# Minibinder variants against a four helix bundle protein

The target was a four helix bundle protein.

Target sequence: MQIDLKLPPETFVIIAATLQPVYNTNPITRKEKSMFSIALDITNKMDSKTGFLKKQSTLFDSKKKLKITFKHHEADMLEIILLDQIKYVEDKYIRLQIQNTIDLLNQKLA

Starting binder sequence: NSLFGLGDERHDGYWQAILEAAKRLVEFIRRYRTGEDPEFDEAKFNRLWDEYDAAQEALREAFEAAQQ

All structures and effects on binding described here were predicted by computation, not measured.

## The two helices and the N-terminal loop

Trial 1 made the mutation R60S in the binder's second helix, where the arginine only grazed target Y23 and N24. Predicted affinity hardly moved, and the starting design was kept. The serine stayed in faint contact with N24, while binder F63 lost its packing against target T25. The arginine probably contributed little.

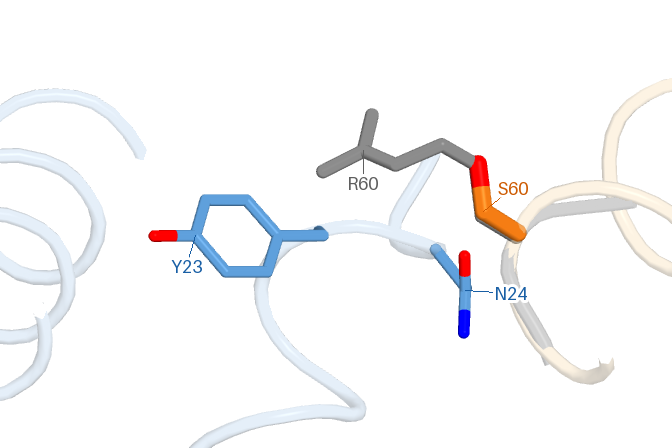
R60S near target Y23 and N24, with the old side chain in gray, the new one in orange and target residues in blue. Only one of the repeated predictions is pictured each time, with dashes for its possible hydrogen bonds; the text goes by what most predictions agree on, which may be fewer bonds.

Trial 2 tested Q16I in the first helix, replacing a glutamine that hydrogen-bonded to the backbone of target Y88. The predicted effect was neutral, so the glutamine stayed. The isoleucine side chain could not form that bond and only brushed Y88, which suggested that the bond was worth little.

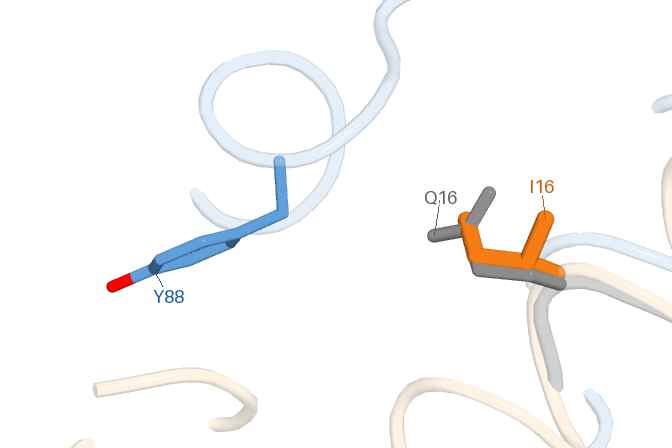
Q16I beside target Y88.

In trial 3, G7H added a side chain at a position in the N-terminal loop that had no lasting contact with the target. Predicted affinity rose, and this became the best design so far. The histidine lay against target Y88. Nearby, binder L3 gained packing against target I81 and D84, and binder F4 traded target I81 for E32; farther off, binder L59 left target Q20. The added ring contact likely helped, although replacing a flexible glycine may also have steadied the loop.

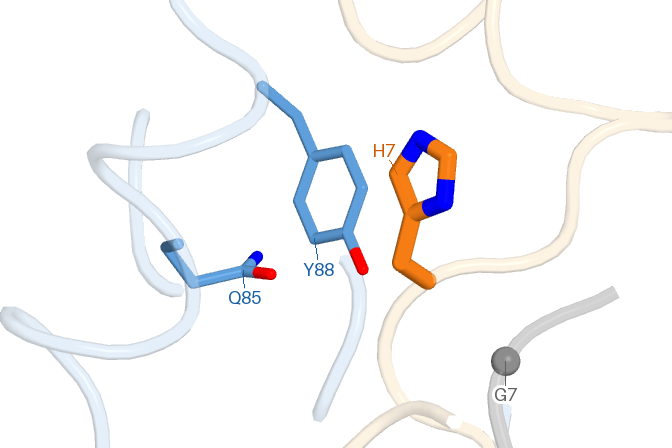
G7H with target Q85 and Y88.

Trial 4 introduced W49F in the second helix, where the tryptophan rested on target T50 and K54. The modelled interaction was about as strong as before, and the mutation was dropped. Phenylalanine kept only the K54 contact, but binder D50 formed a salt bridge with that lysine, and binder F4 and L25 reached target T25 and V13, respectively. These additions may have made up for the smaller ring.

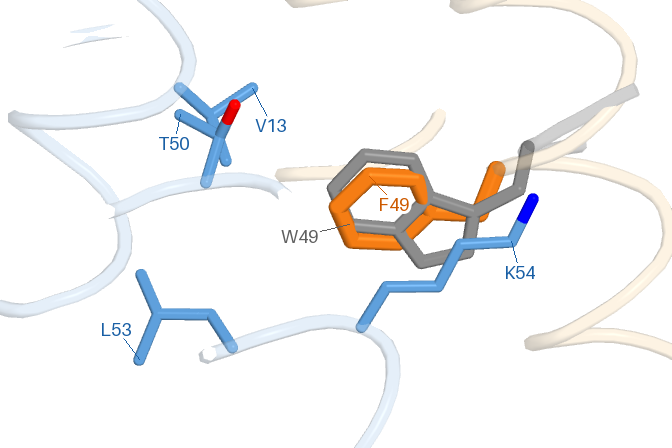
W49F among target V13, T50, L53 and K54.

Trial 5, R60L, returned to the second-helix arginine, which now only skimmed target N24. There was no appreciable predicted gain or loss, and the arginine remained. Leucine was just as loosely associated with N24. Since charged, small polar and hydrophobic side chains all fared alike, the position appeared to be peripheral.

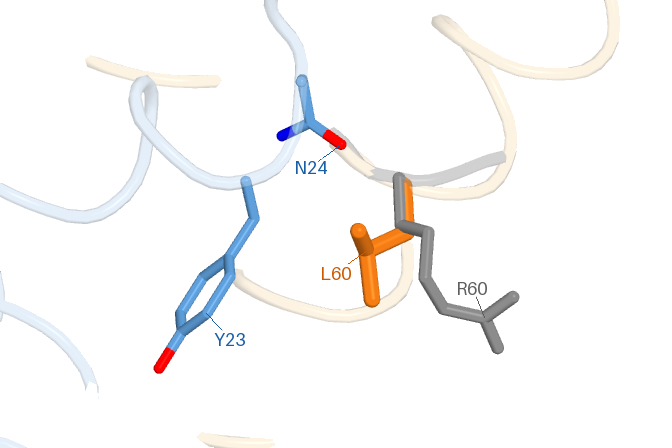
R60L near target Y23 and N24.

Trial 6 combined two mutations, H11F/Y52F. Binder H11, in the loop, had no stable partner on the target, while Y52, in the second helix, sat against target A17. The variant was expected to be a stronger binder, and both mutations were carried forward.

Binder F11 still made no steady contact, but F52 covered target V13 as well as A17. Binder F4, L59 and F63 gained contacts with target T25, Q20 and N26, respectively, and binder Q56 lost its hydrogen bond to Q20. Removing the tyrosine hydroxyl plausibly suited the nonpolar V13 and A17, but neither mutation was tested alone, so the credit could not be assigned.

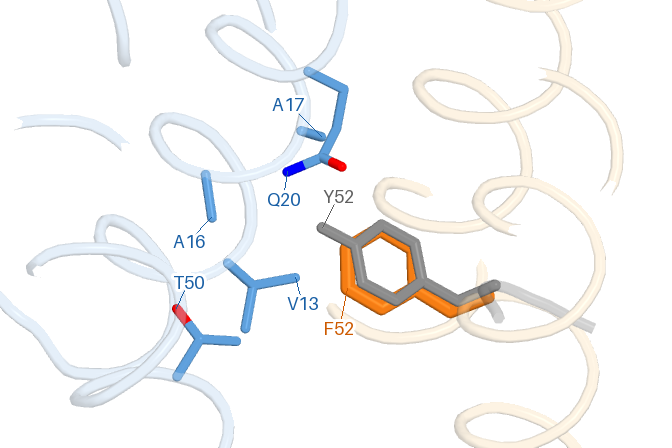
Y52F with target V13, A16, A17, Q20 and T50.

Trial 7 placed F4R in the loop, where the phenylalanine lay across target T25, E32, M35 and F36. Predicted affinity stayed level, leaving the best design so far unchanged. The arginine exchanged that packing for a salt bridge with E32. Among other shifts, binder L3 picked up target F36 and M77, and binder L6 lost target I81. The charge pair and the repacked loop may together have offset the missing ring.

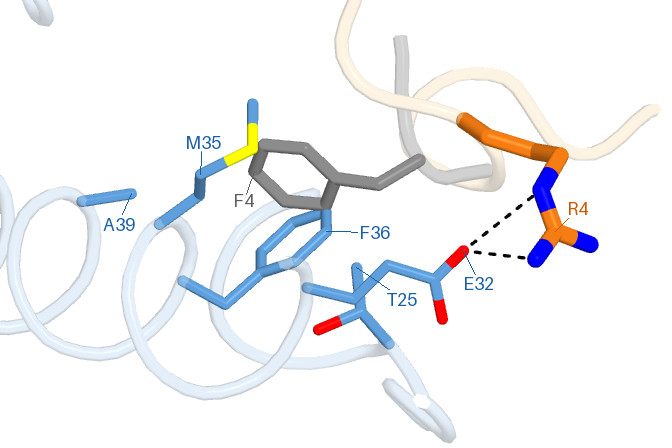
F4R among target T25, E32, M35, F36 and A39.

## The first helix and the C-terminal tip

In trial 8, I29V shortened a first-helix side chain that leaned on target F60. The predicted effect was negligible, and isoleucine was retained. Valine still reached F60, although binder R33 lost its contact with that ring and its hydrogen bond to the backbone of target S62. A slightly smaller hydrophobic residue seemed sufficient here.

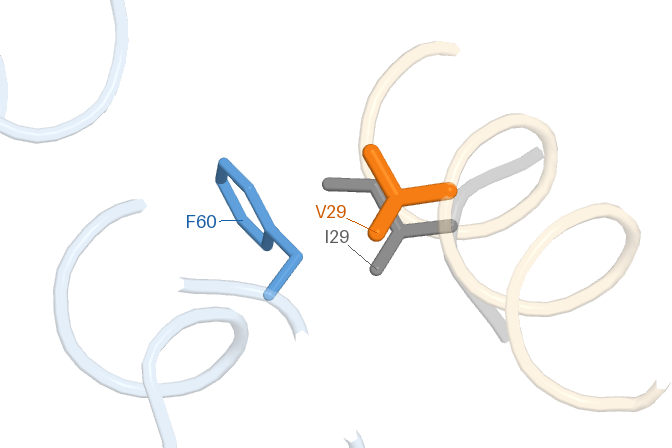
I29V beside target F60.

Trial 9 put two aromatic residues into the first helix with A22F/K23Y. Binder A22 had lightly touched target V13, I14 and A17, and binder K23 had packed against target D91 and formed a salt bridge with it. The result was a large predicted loss, and the pair was discarded. The binder could no longer be placed reliably on the target, so no new contacts could be read. A bulky ring may not have fitted in the alanine's space, and losing the lysine's charge may have mattered too, but the effects were not separated.

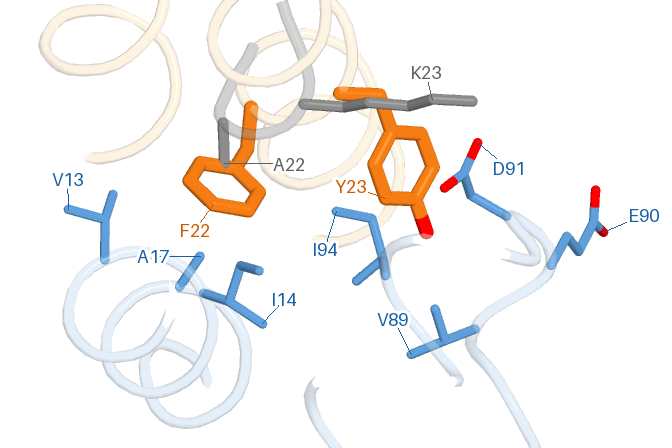
A22F/K23Y with target residues including V13, I14, A17 and D91.

Trial 10 made Q67Y at the tip of the second helix, where the glutamine hydrogen-bonded to target N26. The variant was expected to bind about equally well and was not adopted. Tyrosine packed against N26, while binder F63 lost its own contact there, so one interaction may simply have substituted for others.

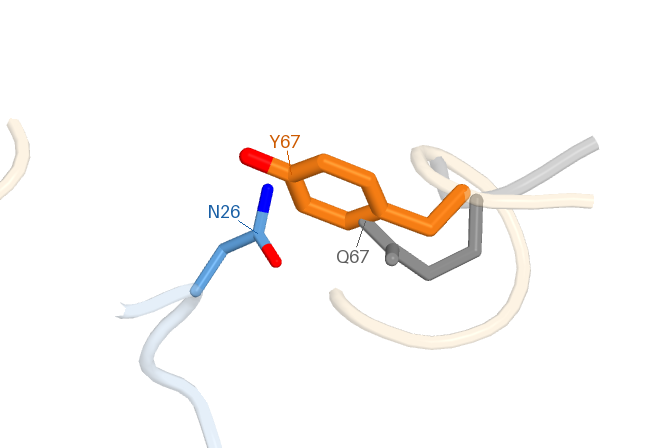
Q67Y beside target N26.

Trial 11, V26A, trimmed a first-helix residue that touched target E10, V13, I14 and Y93. The modelled interaction got stronger, and the mutation joined the best design so far. Alanine kept only E10 and I14, but binder K23, L25 and I29 gained packing against target I94, V13 and E10, respectively. Binder R33 lost a hydrogen bond to the backbone of target F60, and binder F45 parted from target S57. Valine branches close to the backbone and suits helices less well than alanine, so its removal may have let the helix settle more favorably.

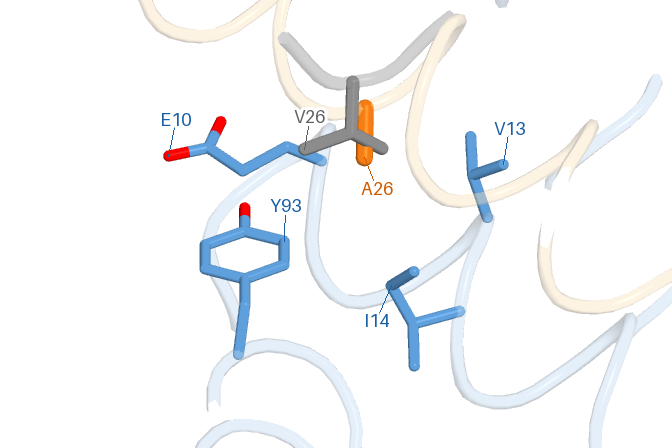
V26A among target E10, V13, I14 and Y93.

## The loop patch and the charged contacts of the helices

Trial 12 tested L3Y/A26H. In the loop, binder L3 had contacted target M35, I80, I81 and D84, with a backbone hydrogen bond to D84, while A26 in the first helix had touched target E10 and I14. Predicted affinity was essentially unchanged, and neither mutation was kept.

The tyrosine held only M35 and I80. The histidine kept the alanine's contacts and added packing and hydrogen bonds with target Y93 and Q97. Gains at one site may have cancelled losses at the other. Position 26 apparently had room for a larger residue, so size alone was unlikely to explain trial 11.

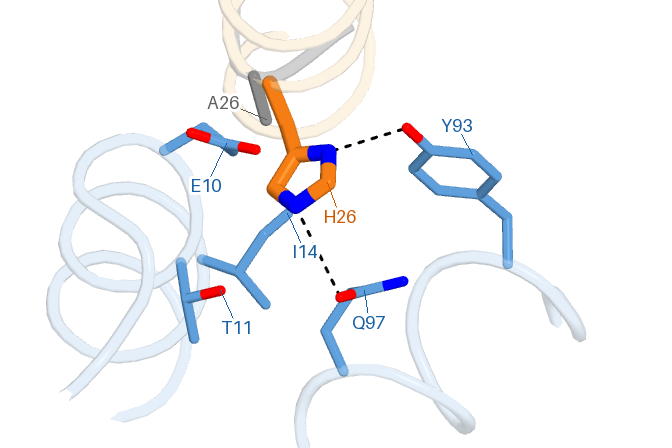
A26H with target E10, T11, I14, Y93 and Q97.

Trial 13, L3K/R30K, replaced the same loop leucine along with a first-helix arginine that lay against target E10. The modelled interaction got neither clearly stronger nor weaker, so both original residues stayed. Binder K30 preserved the E10 contact, whereas K3 only grazed target I80 and D84. Neighbors in the loop may have compensated, as binder F4 reached target M77 and I81 and binder L6 reached target F36.

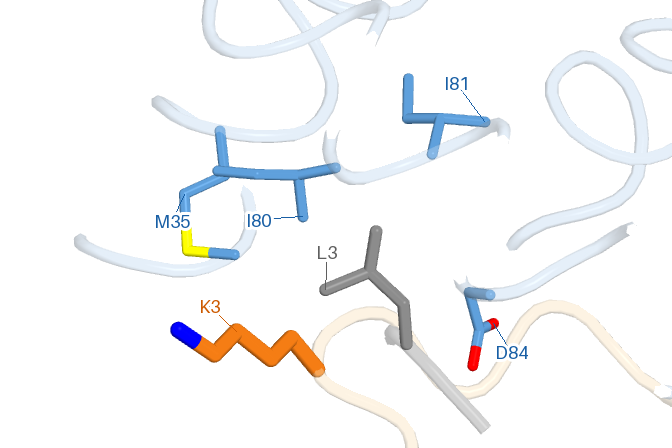
L3K near target M35, I80, I81 and D84.

Trial 14 made K23W/I29D in the first helix. The lysine had packed against target D91, Y93 and I94, forming a salt bridge with D91, and the isoleucine had touched target E10 and F60. Predicted affinity fell, and the pair was rejected.

Tryptophan retained Y93 and I94 but lost D91. The aspartate still met F60, yet brought a negative charge close to the likewise negative E10. Binder L25, A26 and R30 also lost contacts, though W15 and A22 gained some. The broken salt bridge and the charge repulsion were both plausible causes, and this trial could not distinguish them.

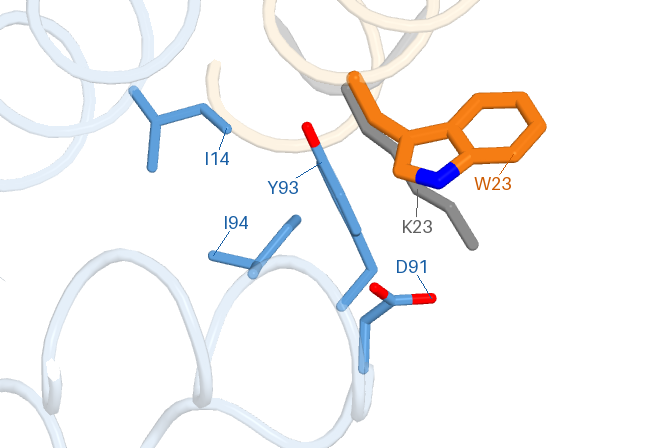
K23W among target I14, D91, Y93 and I94.

In trial 15, F4I replaced the loop ring that spanned target T25, E32, M35 and F36. The predicted effect was neutral, and phenylalanine was retained. Isoleucine kept M35 and F36, while binder L3 lost its backbone hydrogen bond to target D84. Together with F4R, this suggested that the position did not require an aromatic residue.

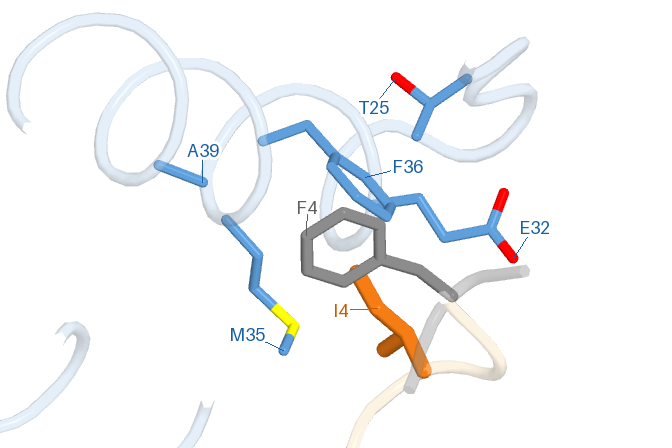
F4I with target T25, E32, M35, F36 and A39.

Trial 16, D53E, lengthened a second-helix side chain that formed a salt bridge with target K54. Predicted affinity held steady, and the aspartate stayed. Glutamate made the same bridge, probably because the flexible lysine could accommodate either length.

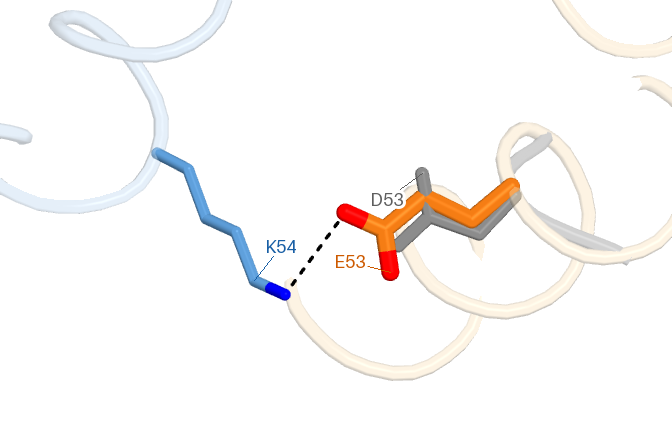
D53E beside target K54.

## The whole interface

The best design overall came from trial 11 and carried G7H/H11F/V26A/Y52F. It was expected to be a much stronger binder than the starting design, and its interface was modelled with confidence.

Final binder sequence: NSLFGLHDERFDGYWQAILEAAKRLAEFIRRYRTGEDPEFDEAKFNRLWDEFDAAQEALREAFEAAQQ

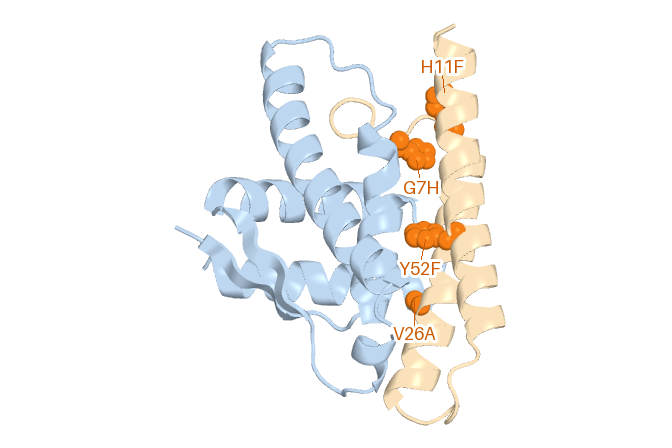
The final complex, with the target in pale blue, the binder in pale orange and the side chains that differ from the start as orange spheres.

The predictions favored a largely hydrophobic face on the two helices. Binder W15 lay against target T18, P21, Q85, Y88 and V89, while binder I18, L19, L25 and F52 covered the area around target V13 and A17. Binder I29, Y32, F40 and F45 surrounded target F60. Most of these positions were never varied, so their importance was inferred from contacts. Alanine was preferred to valine at binder position 26, and phenylalanine at 52 was favored in combination with H11F.

Around that face, the favored design paired opposite charges: binder K23 with target D91, binder R33 with target E10, and an acidic residue at binder position 53 with target K54. In the loop, histidine at position 7, against target Y88, was preferred to glycine. Binder positions 4, 16, 49, 60 and 67 tolerated the substitutions tried.

The combinations to avoid, according to the predictions, replaced binder K23 with an aromatic residue while also adding either bulk at position 22 or a negative charge at position 29, next to target E10.